Nanobody changes at the surface of an ArsR-type helix-turn-helix protein

A proline in an exposed loop marks the site studied here, on an HTH arsR-type domain-containing protein from Micrococcaceae. Beside it lie short strands and a helix carrying two serines and an arginine. The binder is a nanobody, numbered sequentially along its chain rather than by an antibody convention. All structures and all effects of sequence changes are computed, not measured.

Target sequence: MAIGLMGNRARVDILRRLSMLGPSTIGRLQAAVDISRPSLNRHLDFLAEAGLVQTDPPAGMRHGKDVVYMVQSSRVRELTQEYISYVEGL

Starting nanobody: QVQLVETGGGLVQAGGSLRLSCAASGNISRIEWMGWFRQAPGKQRELVAAITSGGSINYADSVKGRFTISRDNTKGSVYLQMNSLKPEDTAVYYCAANIYTSSGYPEIYWGRGTQVTVSS

This is the structural model for those sequences.
């Protein structure tokens, strides 16, 4: 998981931009990143399933309304620590 | 523990104004963003406005030009000035914030909500 995330520039860039913007819809986030809408959707789905991004409303409770994405900073920090541990042979 | 407490809700006629306040309390080291969400009966909760520690502000399209978010970093407080209120603004308004505690990882916290009712 950590290596897959850290090795994907688009996903890291999405997390960075979302952190800088605060809670955002996909449209606002897309305006801040140079990524096609289909690719952004796929990356956001990955990030949400991995627990790195929280959605409001939560997964499974959506009605096709604008979903708000928020970085789960605690999970990002945990994953970063896993990556560091892996690199150090731990 | 961290708590978010909203105040300032109530009943107001269409065209009127309300000011919501939310104060964060507890063992707080840093607040990355604070914001307001709202949920009308039978509807999904939606973002109204948010402001980051860096000063970035995001408004829902439905409230732009009518609502103003502001933040007092020294008090750990966020405010929502709501002008030109409409019946469709009727909802429970929730404060939310991404807060670092001195002893833990950051988490997103939610207040209990305050009712805003706009009569026609």
């Amino acid at each position: 998981m950590a290596i897959g995330l850290m090795g994907n520039r688009a996903r890291v860039d999405i997390l960075r931009r979302l952190s800088m913007l605060g809670p955002s819809t996909i449209g606002r986030l897309q305006a801040a990143v140079d990524i096609s809408r289909p690719s952004l959707n796929r990356h956001l789905d990955f990030l949400a399933e991995a627990g790195l991004v929280q959605t409001d409303p939560p997964a499974g409770m959506r009605h096709g309304k604008d979903v708000v994405y928020m970085v789960q900073s605690s999970r990002v920090r945990e994953l970063t620590q896993e990556y560091i541990s892996y690199v150090e042979g731990l | 523990q961290v708590q978010l407490v909203e105040t300032g809700g109530g009943l107001v006629q269409a065209g009127g104004s309300l000011r919501l306040s939310c104060a964060a309390s507890g063992n707080i080291s840093r607040i990355e963003w604070m914001g307001w969400f709202r949920q009308a009966p039978g509807k999904q909760r939606e973002l109204v406005a948010a402001i980051t520690s860096g000063g970035s502000i995001n408004y829902a399209d439905s409230v732009k030009g009518r609502f103003t978010i502001s933040r007092d970093n020294t008090k750990g407080s966020v405010y929502l000035q709501m002008n030109s209120l409409k019946p469709e603004d009727t909802a429970v308004y929730y404060c939310a914030a991404n807060i670092y505690t001195s002893s833990g990882y950051p988490e997103i916290y939610w207040g209990r909500g305050t009712q805003v009712t706009v009569s026609s």

In the starting model, the nanobody's W33, L47 and A50 gather around that proline, target P23, while its N58 hydrogen bonds to the P23 backbone and to target R28. Framework residues cover the target's strands, with a salt bridge from nanobody R45 to target D56. CDR3 lies against target M70, S73, S74 and R77. Every change below is in the nanobody, and each mutant is built from and compared with the best design so far, called the reference.

1. The double mutant N58Y, Y105T is predicted to destabilize the complex severely. In the reference, N58 in CDR2 makes its two hydrogen bonds and packs against target R28, while Y105 in CDR3 rests on target S74. The mutant cannot be placed with confidence. Tyrosine probably cannot reproduce the geometry of the small amide, but the effects of the two changes cannot be separated.

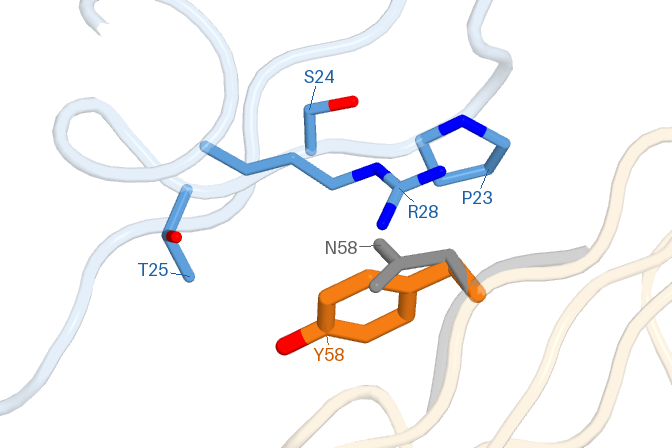
N58Y overlaid on the reference pose near target P23 and R28, with the old side chain gray, the new one orange and target residues blue. Here and below, any dashes link polar atoms that lie close in one sampled model; the text counts only contacts that most of the models share.

2. With N98V, the nanobody is predicted to bind far worse. N98 in CDR3 hydrogen bonds to target S73, and valine has no polar side-chain group to do the same. The mutant's position is uncertain, but this single change suggests that the bond, or the loop shape asparagine supports, is important.

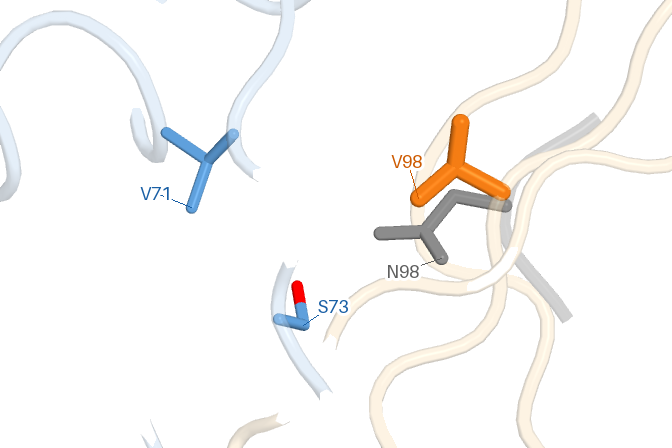
N98V overlaid on the reference pose beside target V71 and S73.

3. A50Y is predicted to destabilize the complex greatly. The methyl group of A50 in CDR2 packs directly against target P23. No reliable pose emerges with tyrosine, most likely because a large ring has no room where alanine already reaches the target.

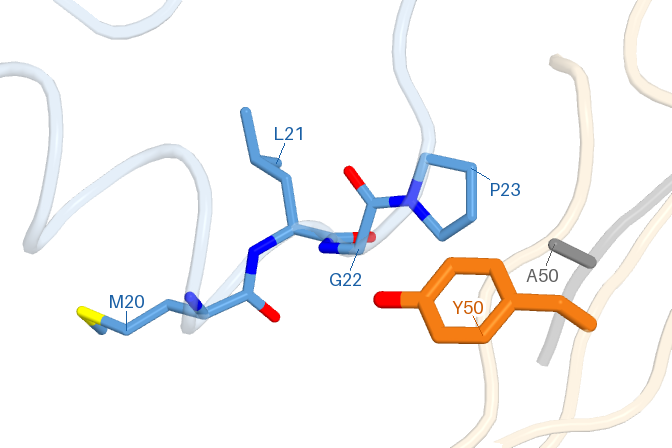
A50Y beside target L21, G22 and P23.

4. Shortening a CDR3 side chain with I108V gives a mutant predicted to bind worse. I108 lies against target M70, pairing two hydrophobic side chains. Valine is only one carbon smaller, yet the arrangement of the complex becomes uncertain, suggesting that the reach of isoleucine matters.

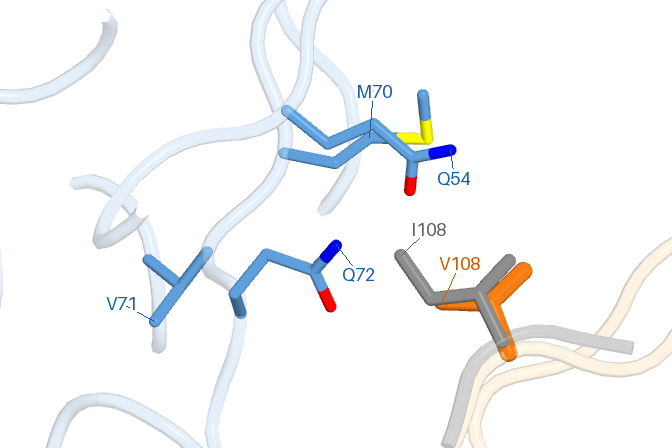
I108V near target Q54 and M70.

5. Together, S56I and I108T are predicted to destabilize the complex. Nanobody S56 in CDR2 only grazes target M20, L21 and R28, whereas I108 packs on target M70. The model does not settle on a pose. A shorter, more polar residue at 108 would fit the preceding result, although isoleucine at 56 may also contribute.

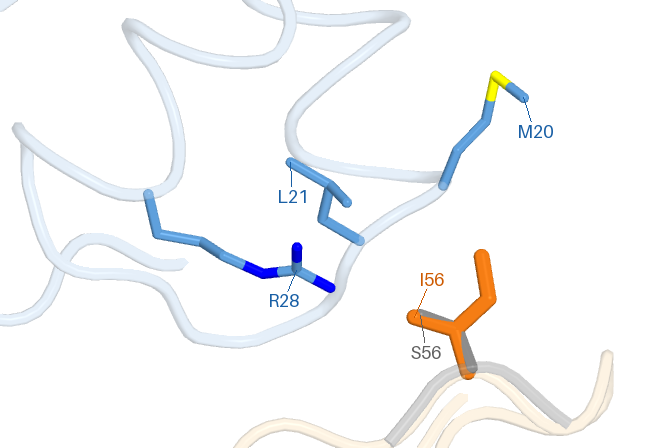
S56I near target M20, L21 and R28.

6. The mutant W33I, N58Y is predicted to bind much worse. The broad ring of W33 in CDR1 spans target P23 and M70, a distance isoleucine would struggle to cover, and the amide of N58 is again removed. No dependable pose results. Both mutants containing N58Y fare badly, but neither tests it alone.

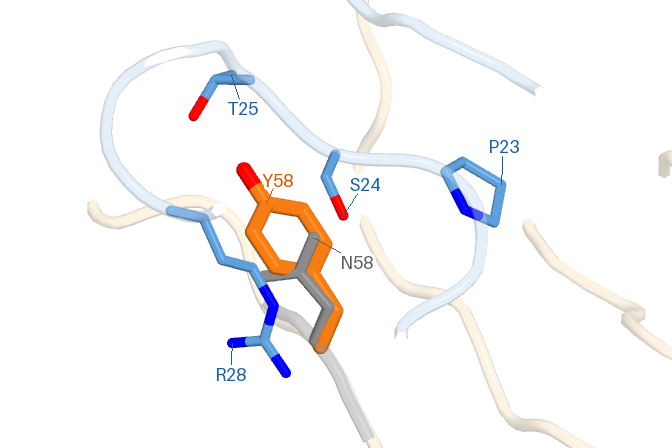
N58Y overlaid on the reference pose near target P23, T25 and R28.

7. Combining S56G with Y100V is predicted to weaken binding. Glycine gives up the serine's light touch on target M20, L21 and R28, and valine loses the packing of Y100, in CDR3, against target R77. Neither new residue keeps a steady contact. Lost packing or a more flexible CDR2 could be responsible.

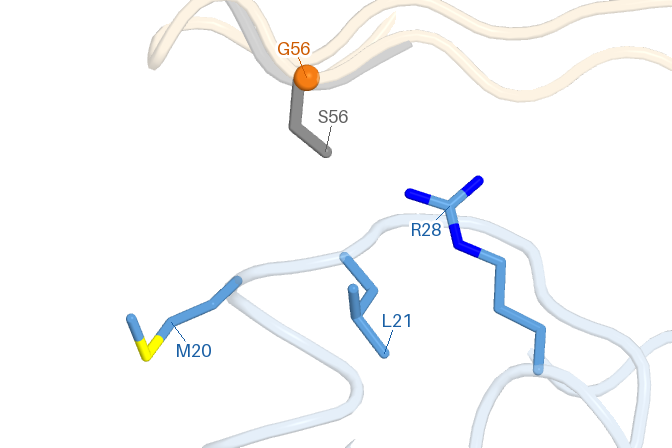
S56G near target M20, L21 and R28.

8. Y100N leaves predicted stability about the same, and the reference stands. Asparagine does not hold on to target R77. Nanobody P106 also loses its packing there, and the backbone of nanobody I57 loses a hydrogen bond to target R28. The contacts do not explain this tolerance, but a ring at 100 is evidently dispensable in this design.

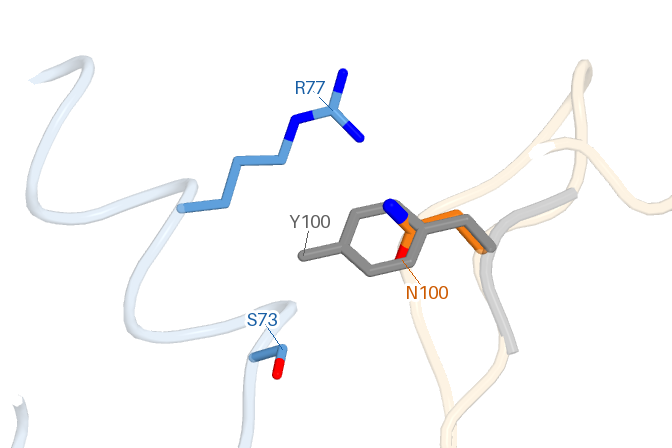
Y100N beside target S73 and R77.

9. Y105W is predicted to bind about as well as the reference and is not kept. Tryptophan preserves the tyrosine's packing on target S74 and extends to E78, while nanobody W110 gains contact with target D56. Additional contact does not necessarily improve a design.

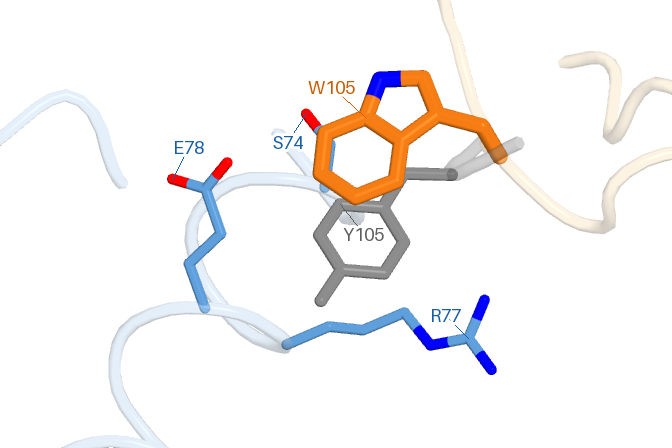
Y105W near target S74, R77 and E78.

10. The CDR2 change T52D is predicted to destabilize the complex. T52 lies at the fringe of target M20, L21 and G22, and the mutant has no well-defined pose. Aspartate probably suits this uncharged patch poorly, since it would give up water without finding a positive partner.

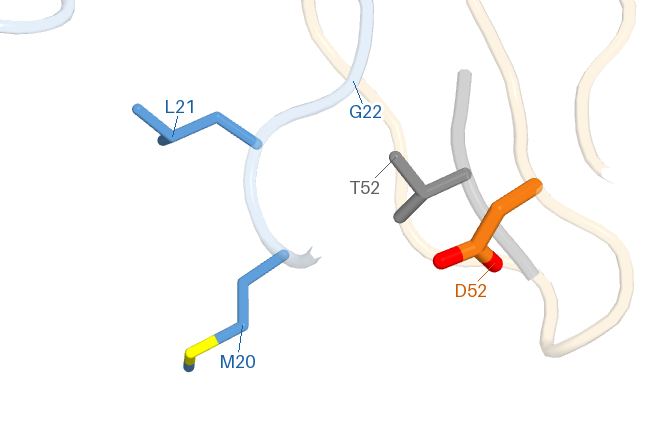
T52D near target M20, L21 and G22.

11. P106S is predicted to stabilize the complex and becomes the reference. Proline in CDR3 packs on target S73, S74 and R77, but has neither a backbone NH nor a hydroxyl. Serine supplies both, hydrogen bonding to target S74 through its backbone and side chain, which plausibly explains the gain. The surrounding interface also shifts. Nanobody Y100 gains packing on target S73 and W110 on target D56, while R30 approaches the like-charged target R77. Nanobody F37, L47 and I57 lose contacts with target D56, V68 and R28, respectively.

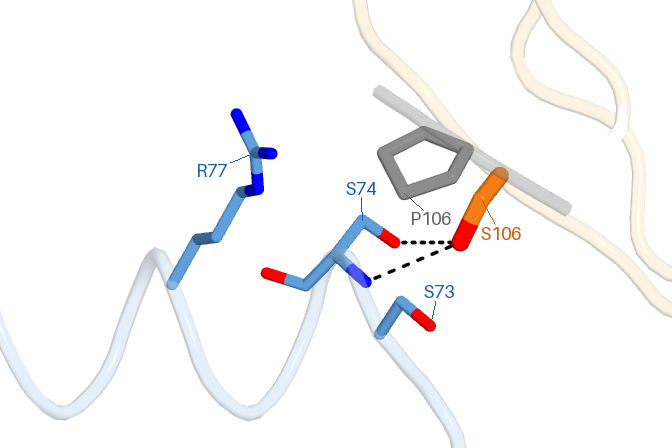
P106S beside target S73, S74 and R77.

12. With E32N and Y105A, the nanobody is predicted to bind far worse. Position 32 in CDR1 skims target S73 before and after, while alanine loses the slight contact of Y105 with target S74 and E78. The neighboring S106 loses its side-chain hydrogen bonds to target S74. Restored framework packing and a new bond from nanobody S56 to target R28 do not compensate. Y105 may help shape CDR3, though E32N could share responsibility.

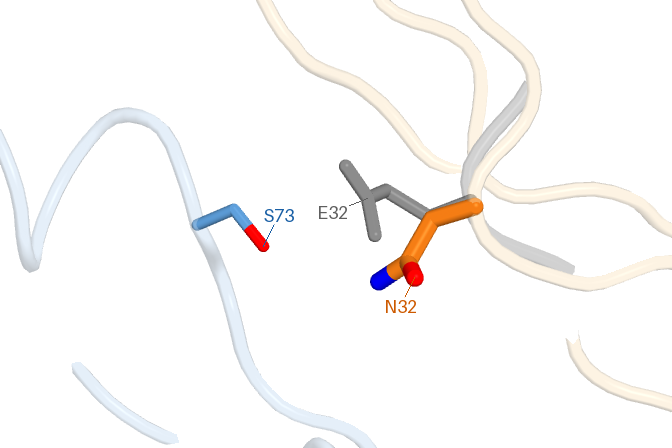
E32N beside target S73.

13. The pair Y100F, E107D is predicted to stabilize the complex, and both changes are carried forward. Phenylalanine retains packing on target S73 and R77 while giving up the hydrogen bond that tyrosine makes to R77 in the reference. In CDR3, E107 only brushes target Q72, whereas the shorter aspartate hydrogen bonds to it. Nanobody L47 also regains target V68. A better-placed carboxylate is a reasonable explanation, but neither change is tested alone.

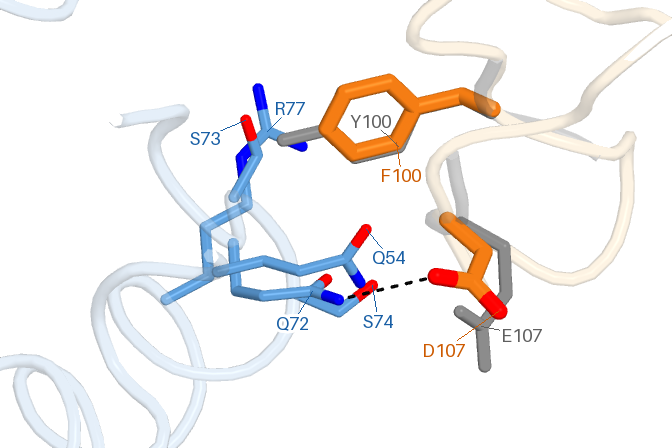
Y100F and E107D among target Q72, S73, S74 and R77.

14. D107Y is predicted to bind worse than this new reference. The hydrogen bond to target Q72 disappears, and tyrosine finds no lasting contact in its place. Its hydroxyl probably sits too far from the backbone to substitute for the carboxylate.

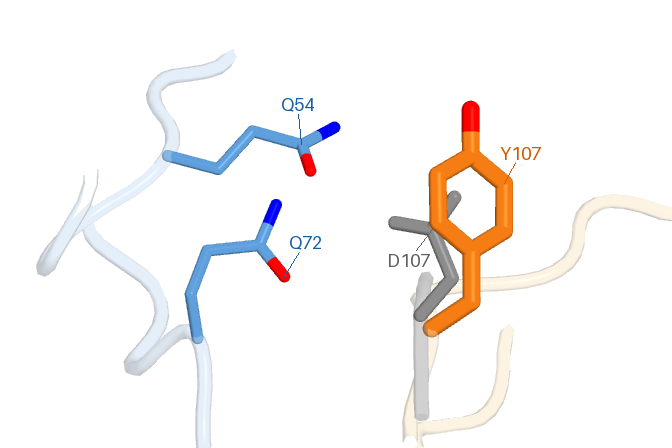
D107Y near target Q54 and Q72.

15. S56Q has no appreciable effect on predicted stability, so serine stays. Glutamine packs on target L21, where serine only skirts M20, L21 and R28. This position seems to have room for a longer polar side chain without benefiting from it.

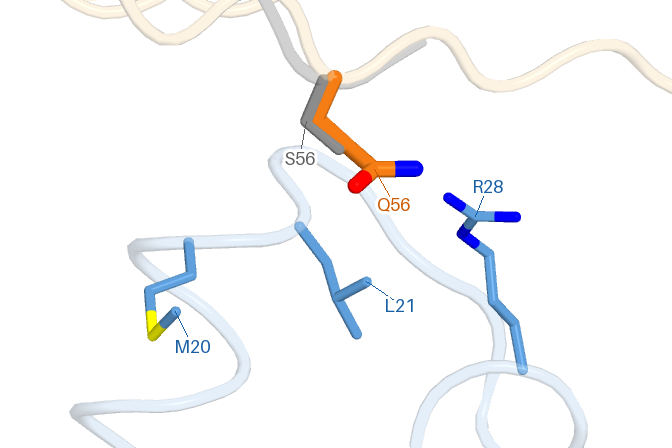
S56Q near target M20, L21 and R28.

16. The combination R30E, N98T is predicted to destabilize the complex sharply. Reversing the charge of R30 in CDR1 might relieve repulsion from target R77, but the mutant also replaces the asparagine bonded to target S73, and its pose is unresolved. Threonine, like valine, is short and branched near the backbone, so it may fit position 98 poorly despite its hydroxyl. The separate effect of R30E remains unknown.

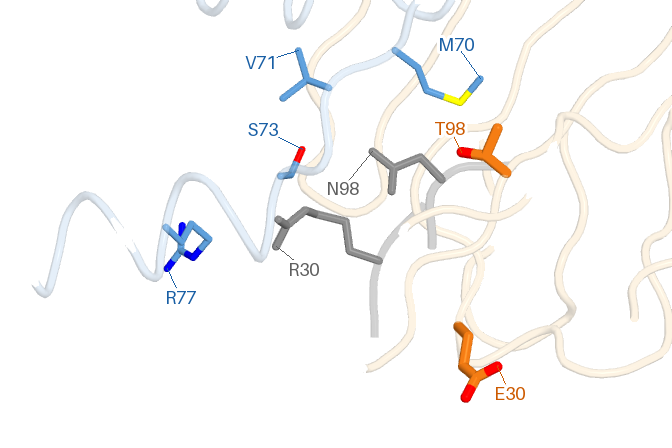
N98T and R30E near target S73 and R77.

17. For D107F, the prediction is a less stable complex. Phenylalanine cannot hydrogen bond to target Q72 and makes no persistent contact. Two aromatic replacements now give the same result, which supports a preference for a short polar group here.

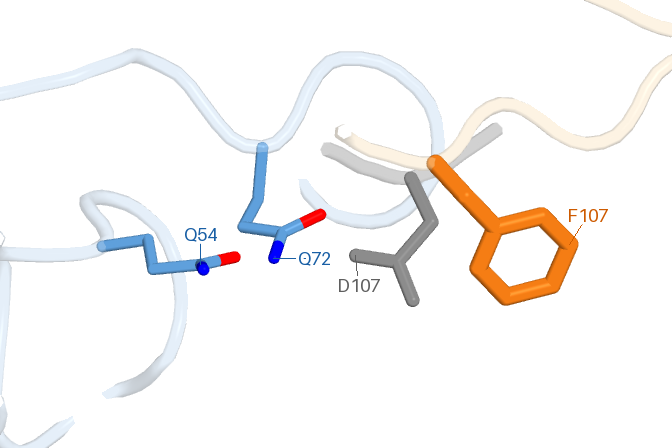
D107F near target Q54 and Q72.

18. F100W is predicted to bind better and is retained. The larger ring keeps the packing on target S73 and R77 and adds S74. Nanobody W33 also gains contact with target G22, and S106 gains a hydrogen bond to the backbone of target S73. Although a ring was dispensable in the starting design, tryptophan appears to cover this helix usefully in the remodelled CDR3.

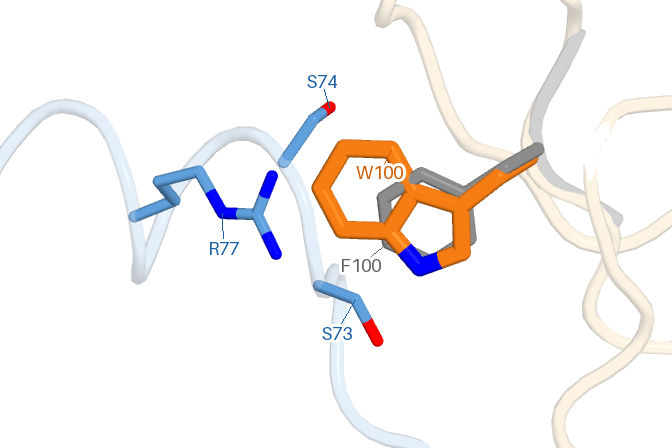
F100W beside target S73, S74 and R77.

The last mutant is the best overall. It differs from the start by Y100W, P106S and E107D, all in CDR3, and is predicted to bind far better, with a confidently modelled interface.

Final nanobody: QVQLVETGGGLVQAGGSLRLSCAASGNISRIEWMGWFRQAPGKQRELVAAITSGGSINYADSVKGRFTISRDNTKGSVYLQMNSLKPEDTAVYYCAANIWTSSGYSDIYWGRGTQVTVSS

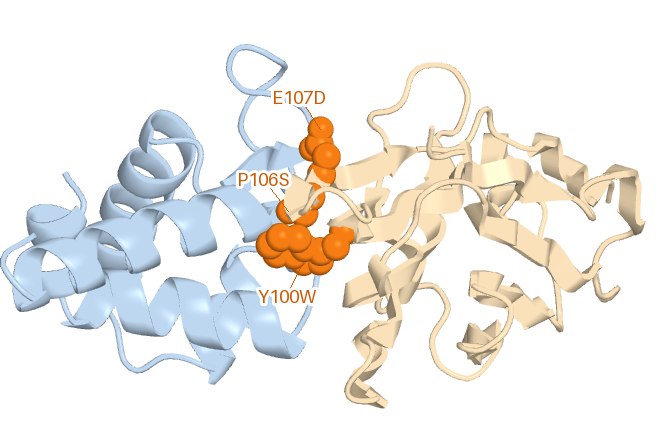
The final complex, with the target pale blue, the nanobody pale orange and side chains that differ from the start as orange spheres.

Against this target, the predictions favor close packing around P23 and M70, with short polar side chains directed at Q72, S73 and S74. On the nanobody, that means a small alanine at 50 and isoleucine at 108 for packing, and asparagine at 98, serine at 106 and aspartate at 107 for hydrogen bonds. Tryptophan at 100 covers the helix from target S73 to R77. Nanobody W33, N58 and an aromatic residue at 105 are reasonable to keep, although they were removed only in double mutants. The framework contacts, including the salt bridge from R45 to target D56, persist in the final model but were never changed directly.

The predictions disfavor a bulky ring at nanobody position 50, a negative charge at 52, short branched residues at 98, aromatic residues at 107 and a smaller side chain at 108. Extra contact at the margins, from glutamine at 56 or tryptophan at 105, brings no predicted gain.